The target is L-2,4-diaminobutyric acid acetyltransferase from Streptomyces.

Target sequence: MEDGAAIWRIARDSEVLDLNSSYSYLLWCRDFAATSAVARGEDGEPIAFVTGYIRPDRPETLVVWQVAVDQAHRGKGLAATLLDALTARVAAEQGLSCVETTITPDNTASDRLFTSYAQRHDVALEQEVLFDGGCSRRGRTCRRSCTG

Starting binder sequence: QRIKELAELVAKAVKARLAKSYDDISLEPALERDPDGGWTLIIDAYVRRNGRAEPFSFEFYLRD

Folding the sequences together gives this model.
Amino acid sequence: MEDGAAIWRIARDSEVLDLNSSYSYLLWCRDFAATSAVARGEDGEPIAFVTGYIRPDRPETLVVWQVAVDQAHRGKGLAATLLDALTARVAAEQGLSCVETTITPDNTASDRLFTSYAQRHDVALEQEVLFDGGCSRRGRTCRRSCTG
Amino acid sequence: QRIKELAELVAKAVKARLAKSYDDISLEPALERDPDGGWTLIIDAYVRRNGRAEPFSFEFYLRD
């Protein structure tokens, strides 16, 4: 068995870990590192991160898995900065037509982040209910090259 | 050469977004070669808001 376990451990740990654990595995995993980014505070500790992966069946679609900002550092634009910079990098490195994510109904901060992203990049934001009962929704931006 | 161009593009995106929230912005990007053949881009951001310095750093992995 290959070391694919490291990749899925990072993805799985993102639902139960603090920032330090997720960040360490992200830097170790090449495929996740290439579609992820982190911000650090003055003491060198991670204070925000974005993790994602390229959809295997759609090579120009980035799935954003997790966006997290430490509570003490919210309101500083860190998530938007990471998202804008990461997507610009992915677009320039390998092409990017769509950004996808899943947002729960009670996660208004993530909803605002992706709505603002779509507005800043002048792309459509599409929403789709993934499960009966409305527990998740999938934000989607139409293709648009990010200008640097 | 391509890695340097990509690093500059990423740093530009960071600066443009930080300018929405901060007054004095100075970025110091640095590239470090990773053992696996890629690069880690580290951008030290020196910013000020409400007269107070709030330094950050941002890290990205760039593939060769």

All structures and binding effects here are computed estimates that only experiments could confirm.

## Round 1: A13L + L18N

A13L + L18N appears highly detrimental to predicted binding. Both positions lie in the binder's first helix, where A13 rests against target A85 and L18 against target T81. The variant cannot be placed reliably on the target, so there are no new contacts to compare. Either extra bulk at 13 or the loss of a hydrophobic side chain at 18 could be responsible, and the starting design stays.

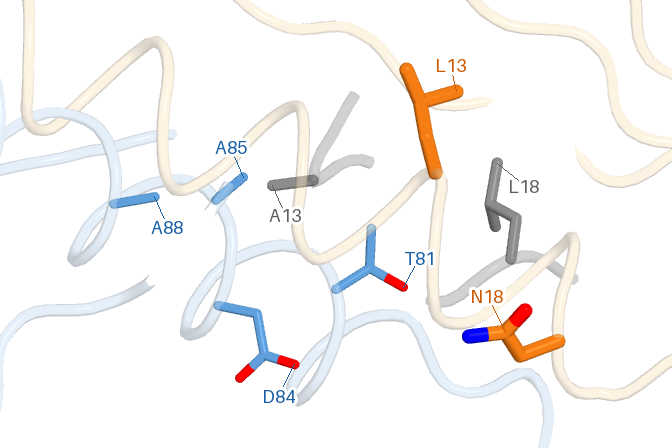
A13L + L18N laid onto the earlier pose near target T81, D84, A85 and A88, with old side chains gray, new ones orange and target residues blue. Each close-up shows one of several predicted models, with close polar atoms joined by dashes; the text goes by what most predictions agree on, which may be fewer bonds.

## Round 2: R17Q

The modelled interaction between the target and the R17Q variant is essentially unaffected. In the first helix, R17 touches target A80 and T81 but puts its positive charge near target R120. Glutamine removes that repulsion, reaches target D84 and hydrogen-bonds to R120. Meanwhile, binder K20 now sits near R120 and binder R2 loses its hydrogen bond to target E93, which may offset the gain. The mutation is not kept.

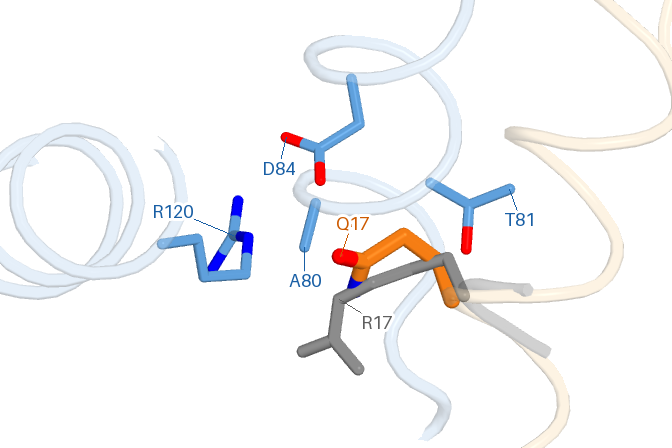
R17Q beside target A80, T81, D84 and R120.

## Round 3: F56Y + R63K

With F56Y + R63K, predicted affinity is maintained. On the binder's third strand, tyrosine keeps the contacts F56 makes with target I47 and L78 but loses K76. In the terminal loop, K63 only grazes target R89 and E93, giving up the backbone hydrogen bond from R63 to E93. Neither lost contact seems essential, and the starting design stays.

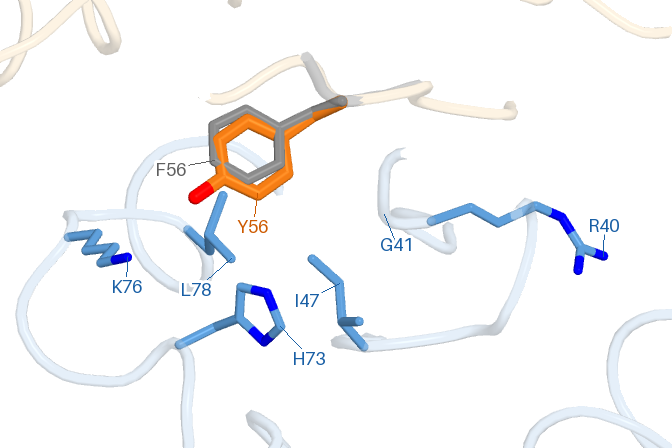
F56Y among target R40, I47, H73, K76 and L78.

## Round 4: L18Y + P55M

Against the best design so far, L18Y + P55M loses on predicted affinity. Y18 still touches target T81 and adds a hydrogen bond to the backbone of target K76. M55, in the loop before the third strand, keeps proline's contact with target E42 and adds a backbone hydrogen bond, while binder R2 loses its bond to target E93. The contacts don't readily explain the decline, though losing proline's rigidity or leucine's fit could matter. Both mutations are dropped.

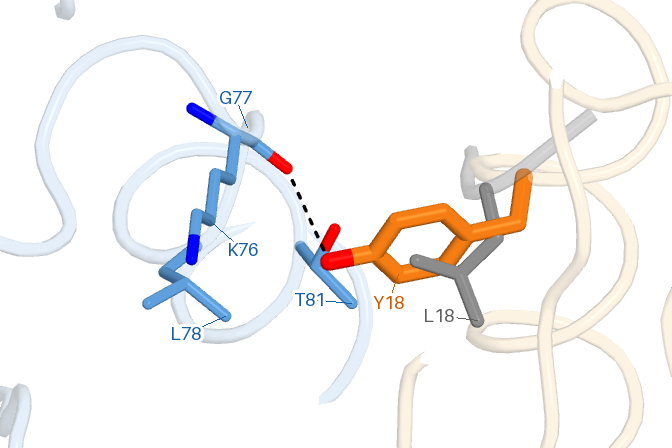
L18Y near target K76, G77, L78 and T81.

## Round 5: S57E + R63Q

The prediction for S57E + R63Q is unaltered binding. Position 57 on the third strand pairs with target R40 through a backbone-to-backbone hydrogen bond, which glutamate preserves without adding a salt bridge. Q63, like lysine before it, loses the bond to target E93 at no evident cost. Neither is carried forward.

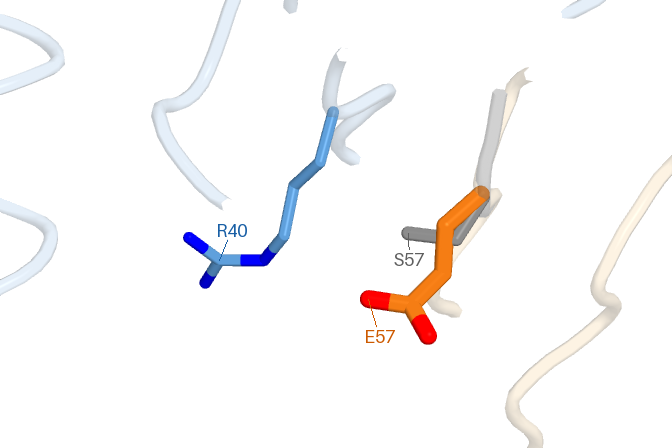
S57E alongside target R40.

## Round 6: V10Y + F56I

V10Y + F56I appears inconsequential for predicted binding. In the first helix, V10 touches target R89, and tyrosine adds a hydrogen bond to it and a contact with target A85. The smaller I56 retains only target L78, losing I47 and K76. Several other contacts rearrange too, so gains and losses may cancel, or both positions may simply be tolerant. The starting design stays.

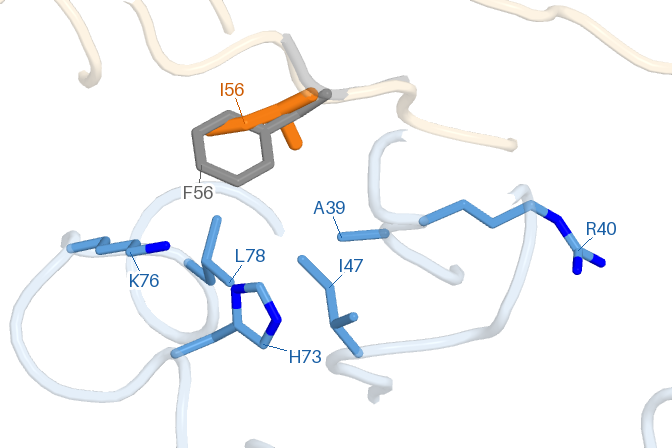
F56I near target A39, I47, K76 and L78.

## Round 7: K12V

The computed interaction between the target and the K12V variant is unaffected. Position 12 is in the first helix, but neither lysine nor valine makes a lasting contact with the target, which probably explains the indifference. The mutation is not kept.

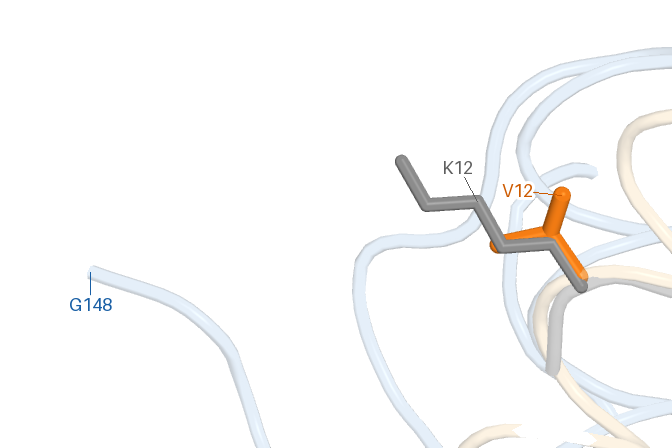
K12V shown with target G148.

## Round 8: R17M

With R17M, predicted affinity improves. Methionine keeps the contacts with target A80 and T81, extends to D84 and R120, and removes the positive charge beside R120. Glutamine reached the same residues in round 2 without a benefit, so removing the charge is probably not the whole explanation. A flexible, nonpolar side chain likely suits the methyl groups of A80 and T81 and the aliphatic part of R120. R17M becomes the best design so far.

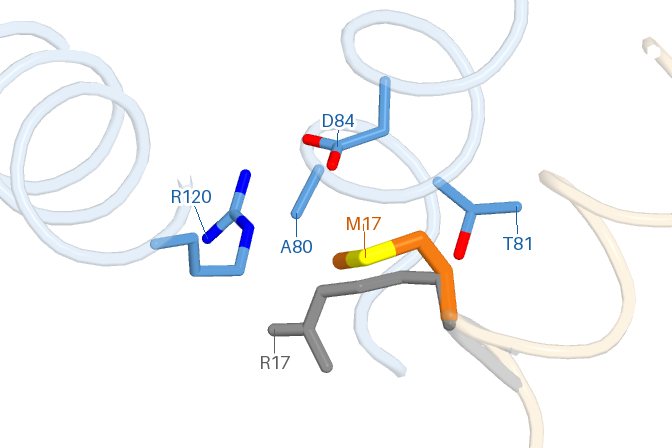
R17M against target A80, T81, D84 and R120.

## Round 9: S57R

Against the best design so far, S57R ties on predicted affinity. Arginine preserves the backbone pairing with target R40 and also lies against that residue. With serine, glutamate and arginine all tolerated, position 57 seems to contribute mainly through its backbone. Serine stays.

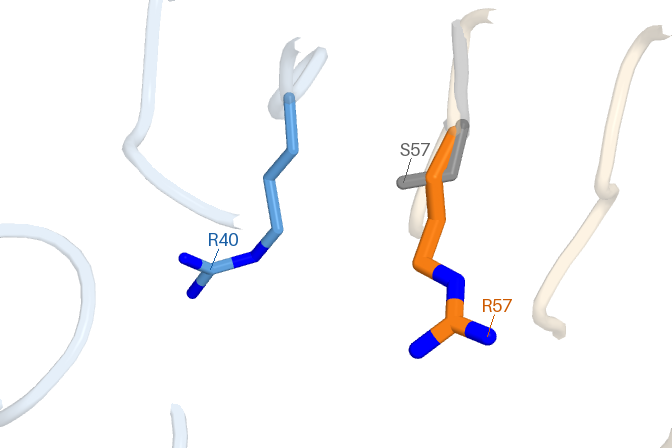
S57R alongside target R40.

## Round 10: E54G

E54G is predicted to leave binding unaltered. Glycine removes the salt bridge between this binder loop and target K76, while binder Y22 gains a hydrogen bond to the K76 backbone. That bond may compensate, or the salt bridge may be worth little, as is common for charge pairs exposed to water. E54 is retained.

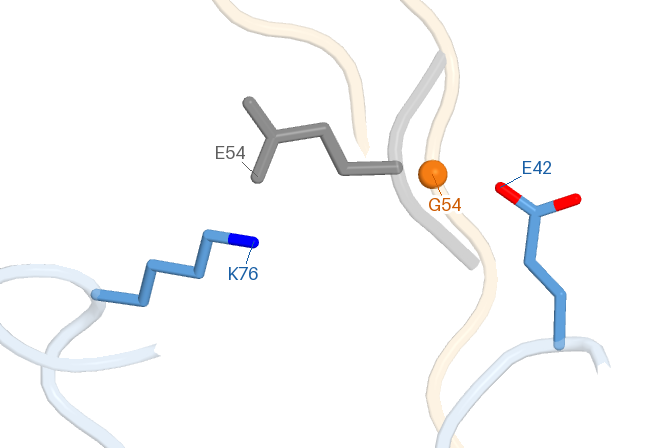
E54G near target E42 and K76.

## Round 11: R49S

R49S appears inconsequential for modelled binding. In the best design so far, this loop arginine only brushes target G75 and K76, and serine makes no persistent contact. Binder E54 settles against K76, but there seems to have been little to lose at 49. The mutation is not kept.

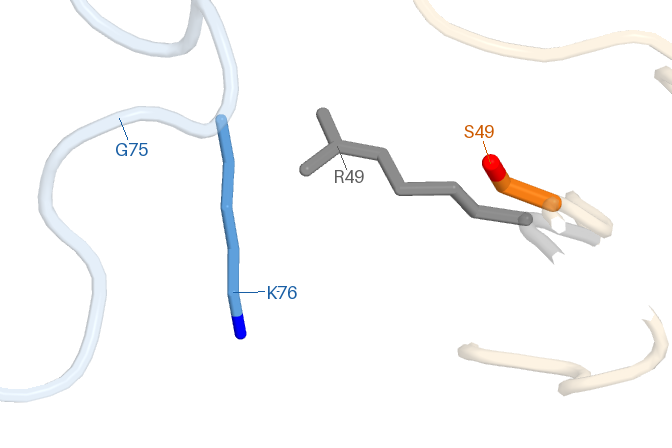
R49S near target G75 and K76.

## Round 12: P55G + F58Y

The predicted interaction between the target and the P55G + F58Y variant suffers badly. F58, on the third strand, normally sits among target A39, L78, T81 and L82. In the variant the binder shifts, Y58 touches target S22 instead, and G55 loses target E42. Binder L18, E59 and Y61 lose contacts as well. A hydroxyl may be unwelcome in that largely nonpolar pocket, but glycine could also loosen the preceding loop, so neither mutation can be blamed alone. Both are dropped.

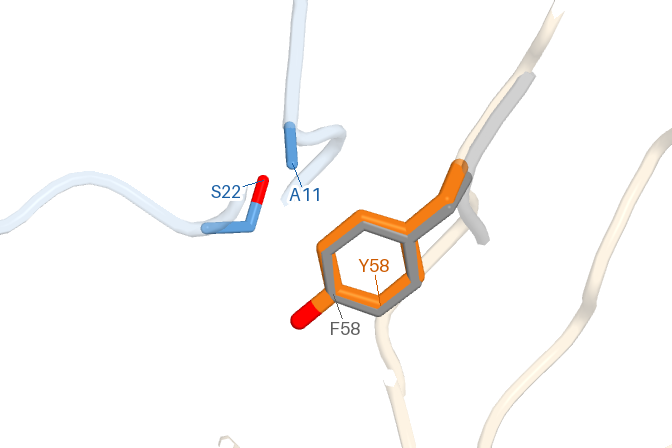
F58Y with target A11 and S22, the old binder laid onto the new pose.

## Round 13: L18H + P55N

With L18H + P55N, predicted affinity worsens sharply. H18 keeps target T81, reaches A80 and hydrogen-bonds to D84, while N55 adds a hydrogen bond to target E42. However, the first helix sits differently: binder L9, A13 and M17 lose target A88, A85 and A80 respectively, and binder V10 and V14 now meet A85. The new polar bonds may not repay the disturbed helix packing. The two mutations cannot be separated, and neither is kept.

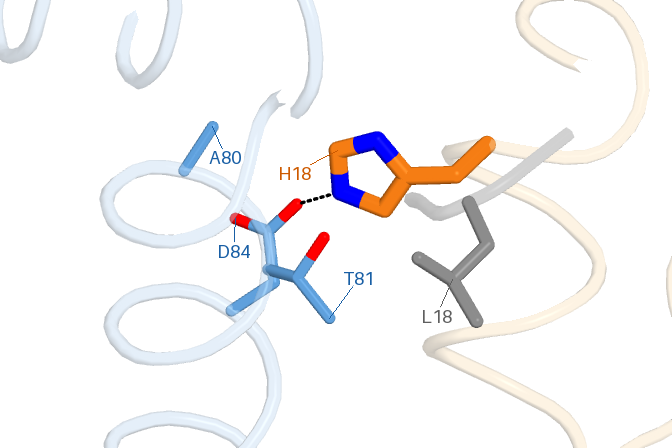
L18H near target A80, T81 and D84, the old binder laid onto the new pose.

## Round 14: E54D

Against the best design so far, E54D ties on computed affinity. The shorter aspartate still forms the salt bridge with target K76 and also rests against it. Together with the glycine result, this suggests a permissive loop position. E54 stays.

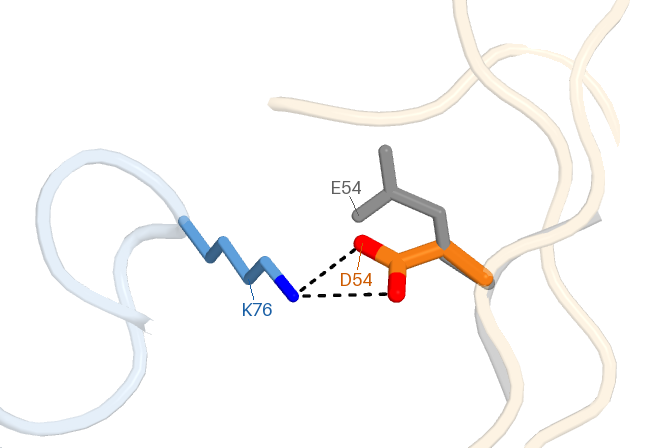
E54D beside target K76.

## Round 15: L6E + Y22F

The prediction for L6E + Y22F is improved binding. Early in the first helix, L6 touches target A92, whereas glutamate forms a salt bridge with target R89 and contacts E93. In the loop after that helix, Y22 hardly reaches target K76, but phenylalanine lies against it. Binder S21 also gains a hydrogen bond to the K76 backbone and F60 reaches target L86, although L9 loses target A92.

Charge pairing at one end of the helix and closer packing at the other could both help, but neither mutation is tested alone. Both join R17M in the best design so far.

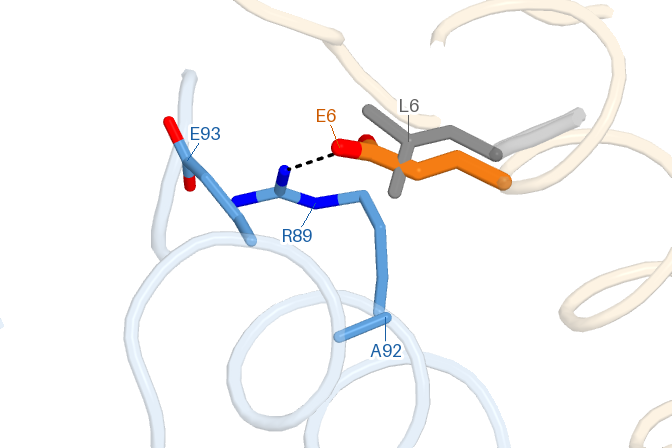
L6E near target R89, A92 and E93.

## Round 16: A13L + F56Y

A13L + F56Y appears inconsequential for predicted binding. L13 touches target A85 just as alanine does, and Y56 adds target H73 to its contacts with I47 and L78. Neither is kept. The tolerance of leucine at 13 points toward L18N as the trouble in round 1, although the surrounding design has changed since then.

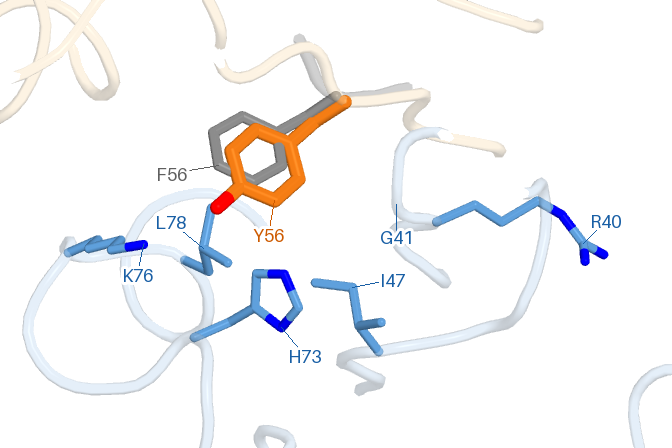
F56Y among target R40, I47, H73, K76 and L78.

## Round 17: E59H + L62E

The modelled interaction between the target and the E59H + L62E variant suffers. Both positions are on the third strand. H59 keeps the backbone pairing with target V38 but loses glutamate's packing against V38 and its salt bridge with target R40. E62 trades leucine's packing against target R89 for a salt bridge, while bringing a negative charge near target E93. Binder Y61 and R63 also lose target A34. Either the lost salt bridge or the new repulsion could account for the decline, and both mutations are dropped.

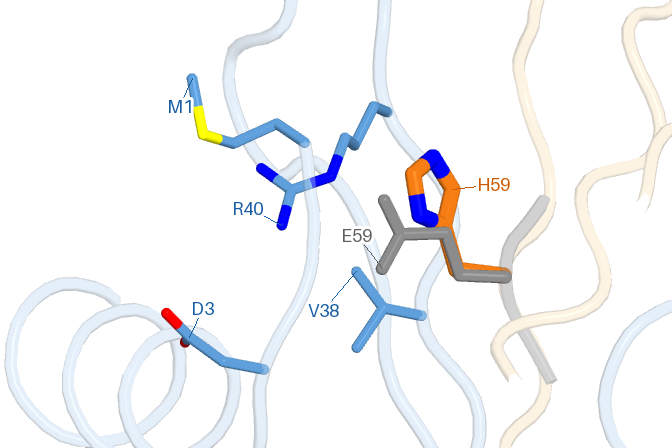
E59H near target D3, V38 and R40.

## Round 18: V10T

With V10T, predicted affinity is maintained. Threonine, similar to valine in shape but more polar, touches target A85 instead of R89, and binder L9 loses target A88. With tyrosine also accepted in round 6, position 10 looks forgiving. V10 stays.

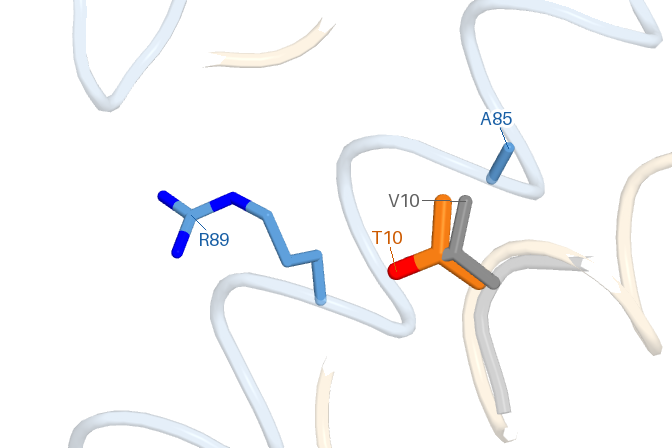
V10T near target A85 and R89.

## Round 19: F58I + E59K

Against the best design so far, F58I + E59K loses on predicted affinity. Isoleucine keeps only target L82 from the pocket phenylalanine fills, losing A39, L78 and T81. K59 preserves the backbone pairing with target V38 but replaces the salt bridge to target R40 with a like-charge encounter. An underfilled pocket and repulsion are both plausible causes, and neither mutation is kept.

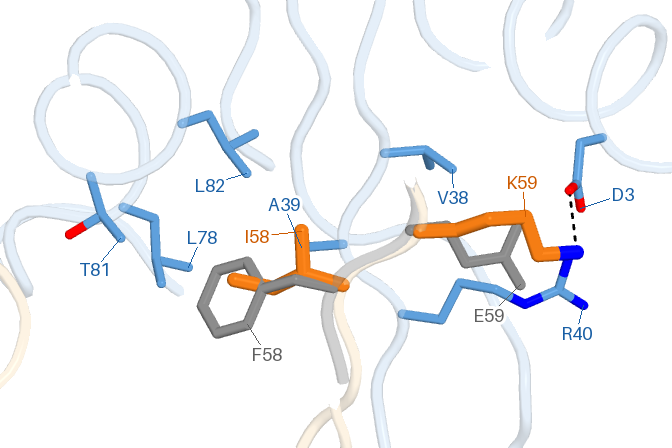
F58I + E59K near target V38, A39, R40, L78, T81 and L82.

## The final design and what the target favors

The best design overall carries L6E + R17M + Y22F. It is predicted to bind better than the starting design, with a confidently modelled interface.

Final binder sequence: QRIKEEAELVAKAVKAMLAKSFDDISLEPALERDPDGGWTLIIDAYVRRNGRAEPFSFEFYLRD

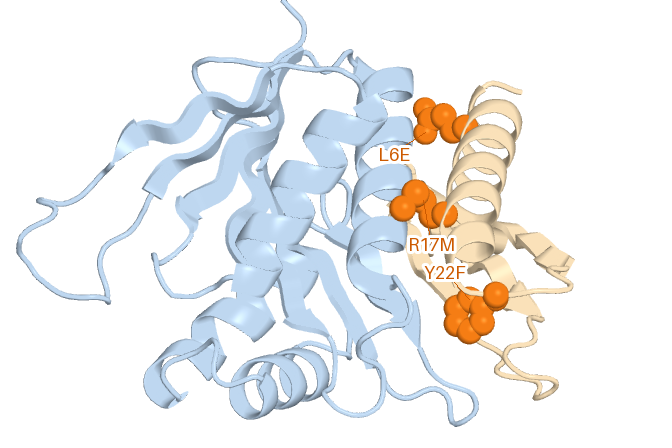
The final complex, with the target pale blue, the binder pale orange and the side chains that differ from the start as orange spheres.

The predictions favor a binder that pairs a strand with target V38 and R40, through the backbones of positions 59 and 57, and lays a helix along target A80 to E93. On the strand, they favor phenylalanine at 58 for the pocket of target A39, L78, T81 and L82, and glutamate at 59 opposite target R40. Binder F60 covers target A37, A85 and L86, though it was never varied.

On the helix, the clearest preference is methionine at 17, over both arginine and glutamine. Glutamate at 6, facing target R89, and phenylalanine at 22, against target K76, are favored as a pair. Positions 10, 12, 13, 49, 54, 56, 57 and 63 tolerate the substitutions tried.

The predictions argue against replacing L18, P55, F58 or E59, or making 62 acidic, with the caution that each of these changes came with a second mutation. Extra hydrogen bonds alone do not reliably improve predicted binding here, so preserve the nonpolar packing and strand pairing first, then match the charges around them.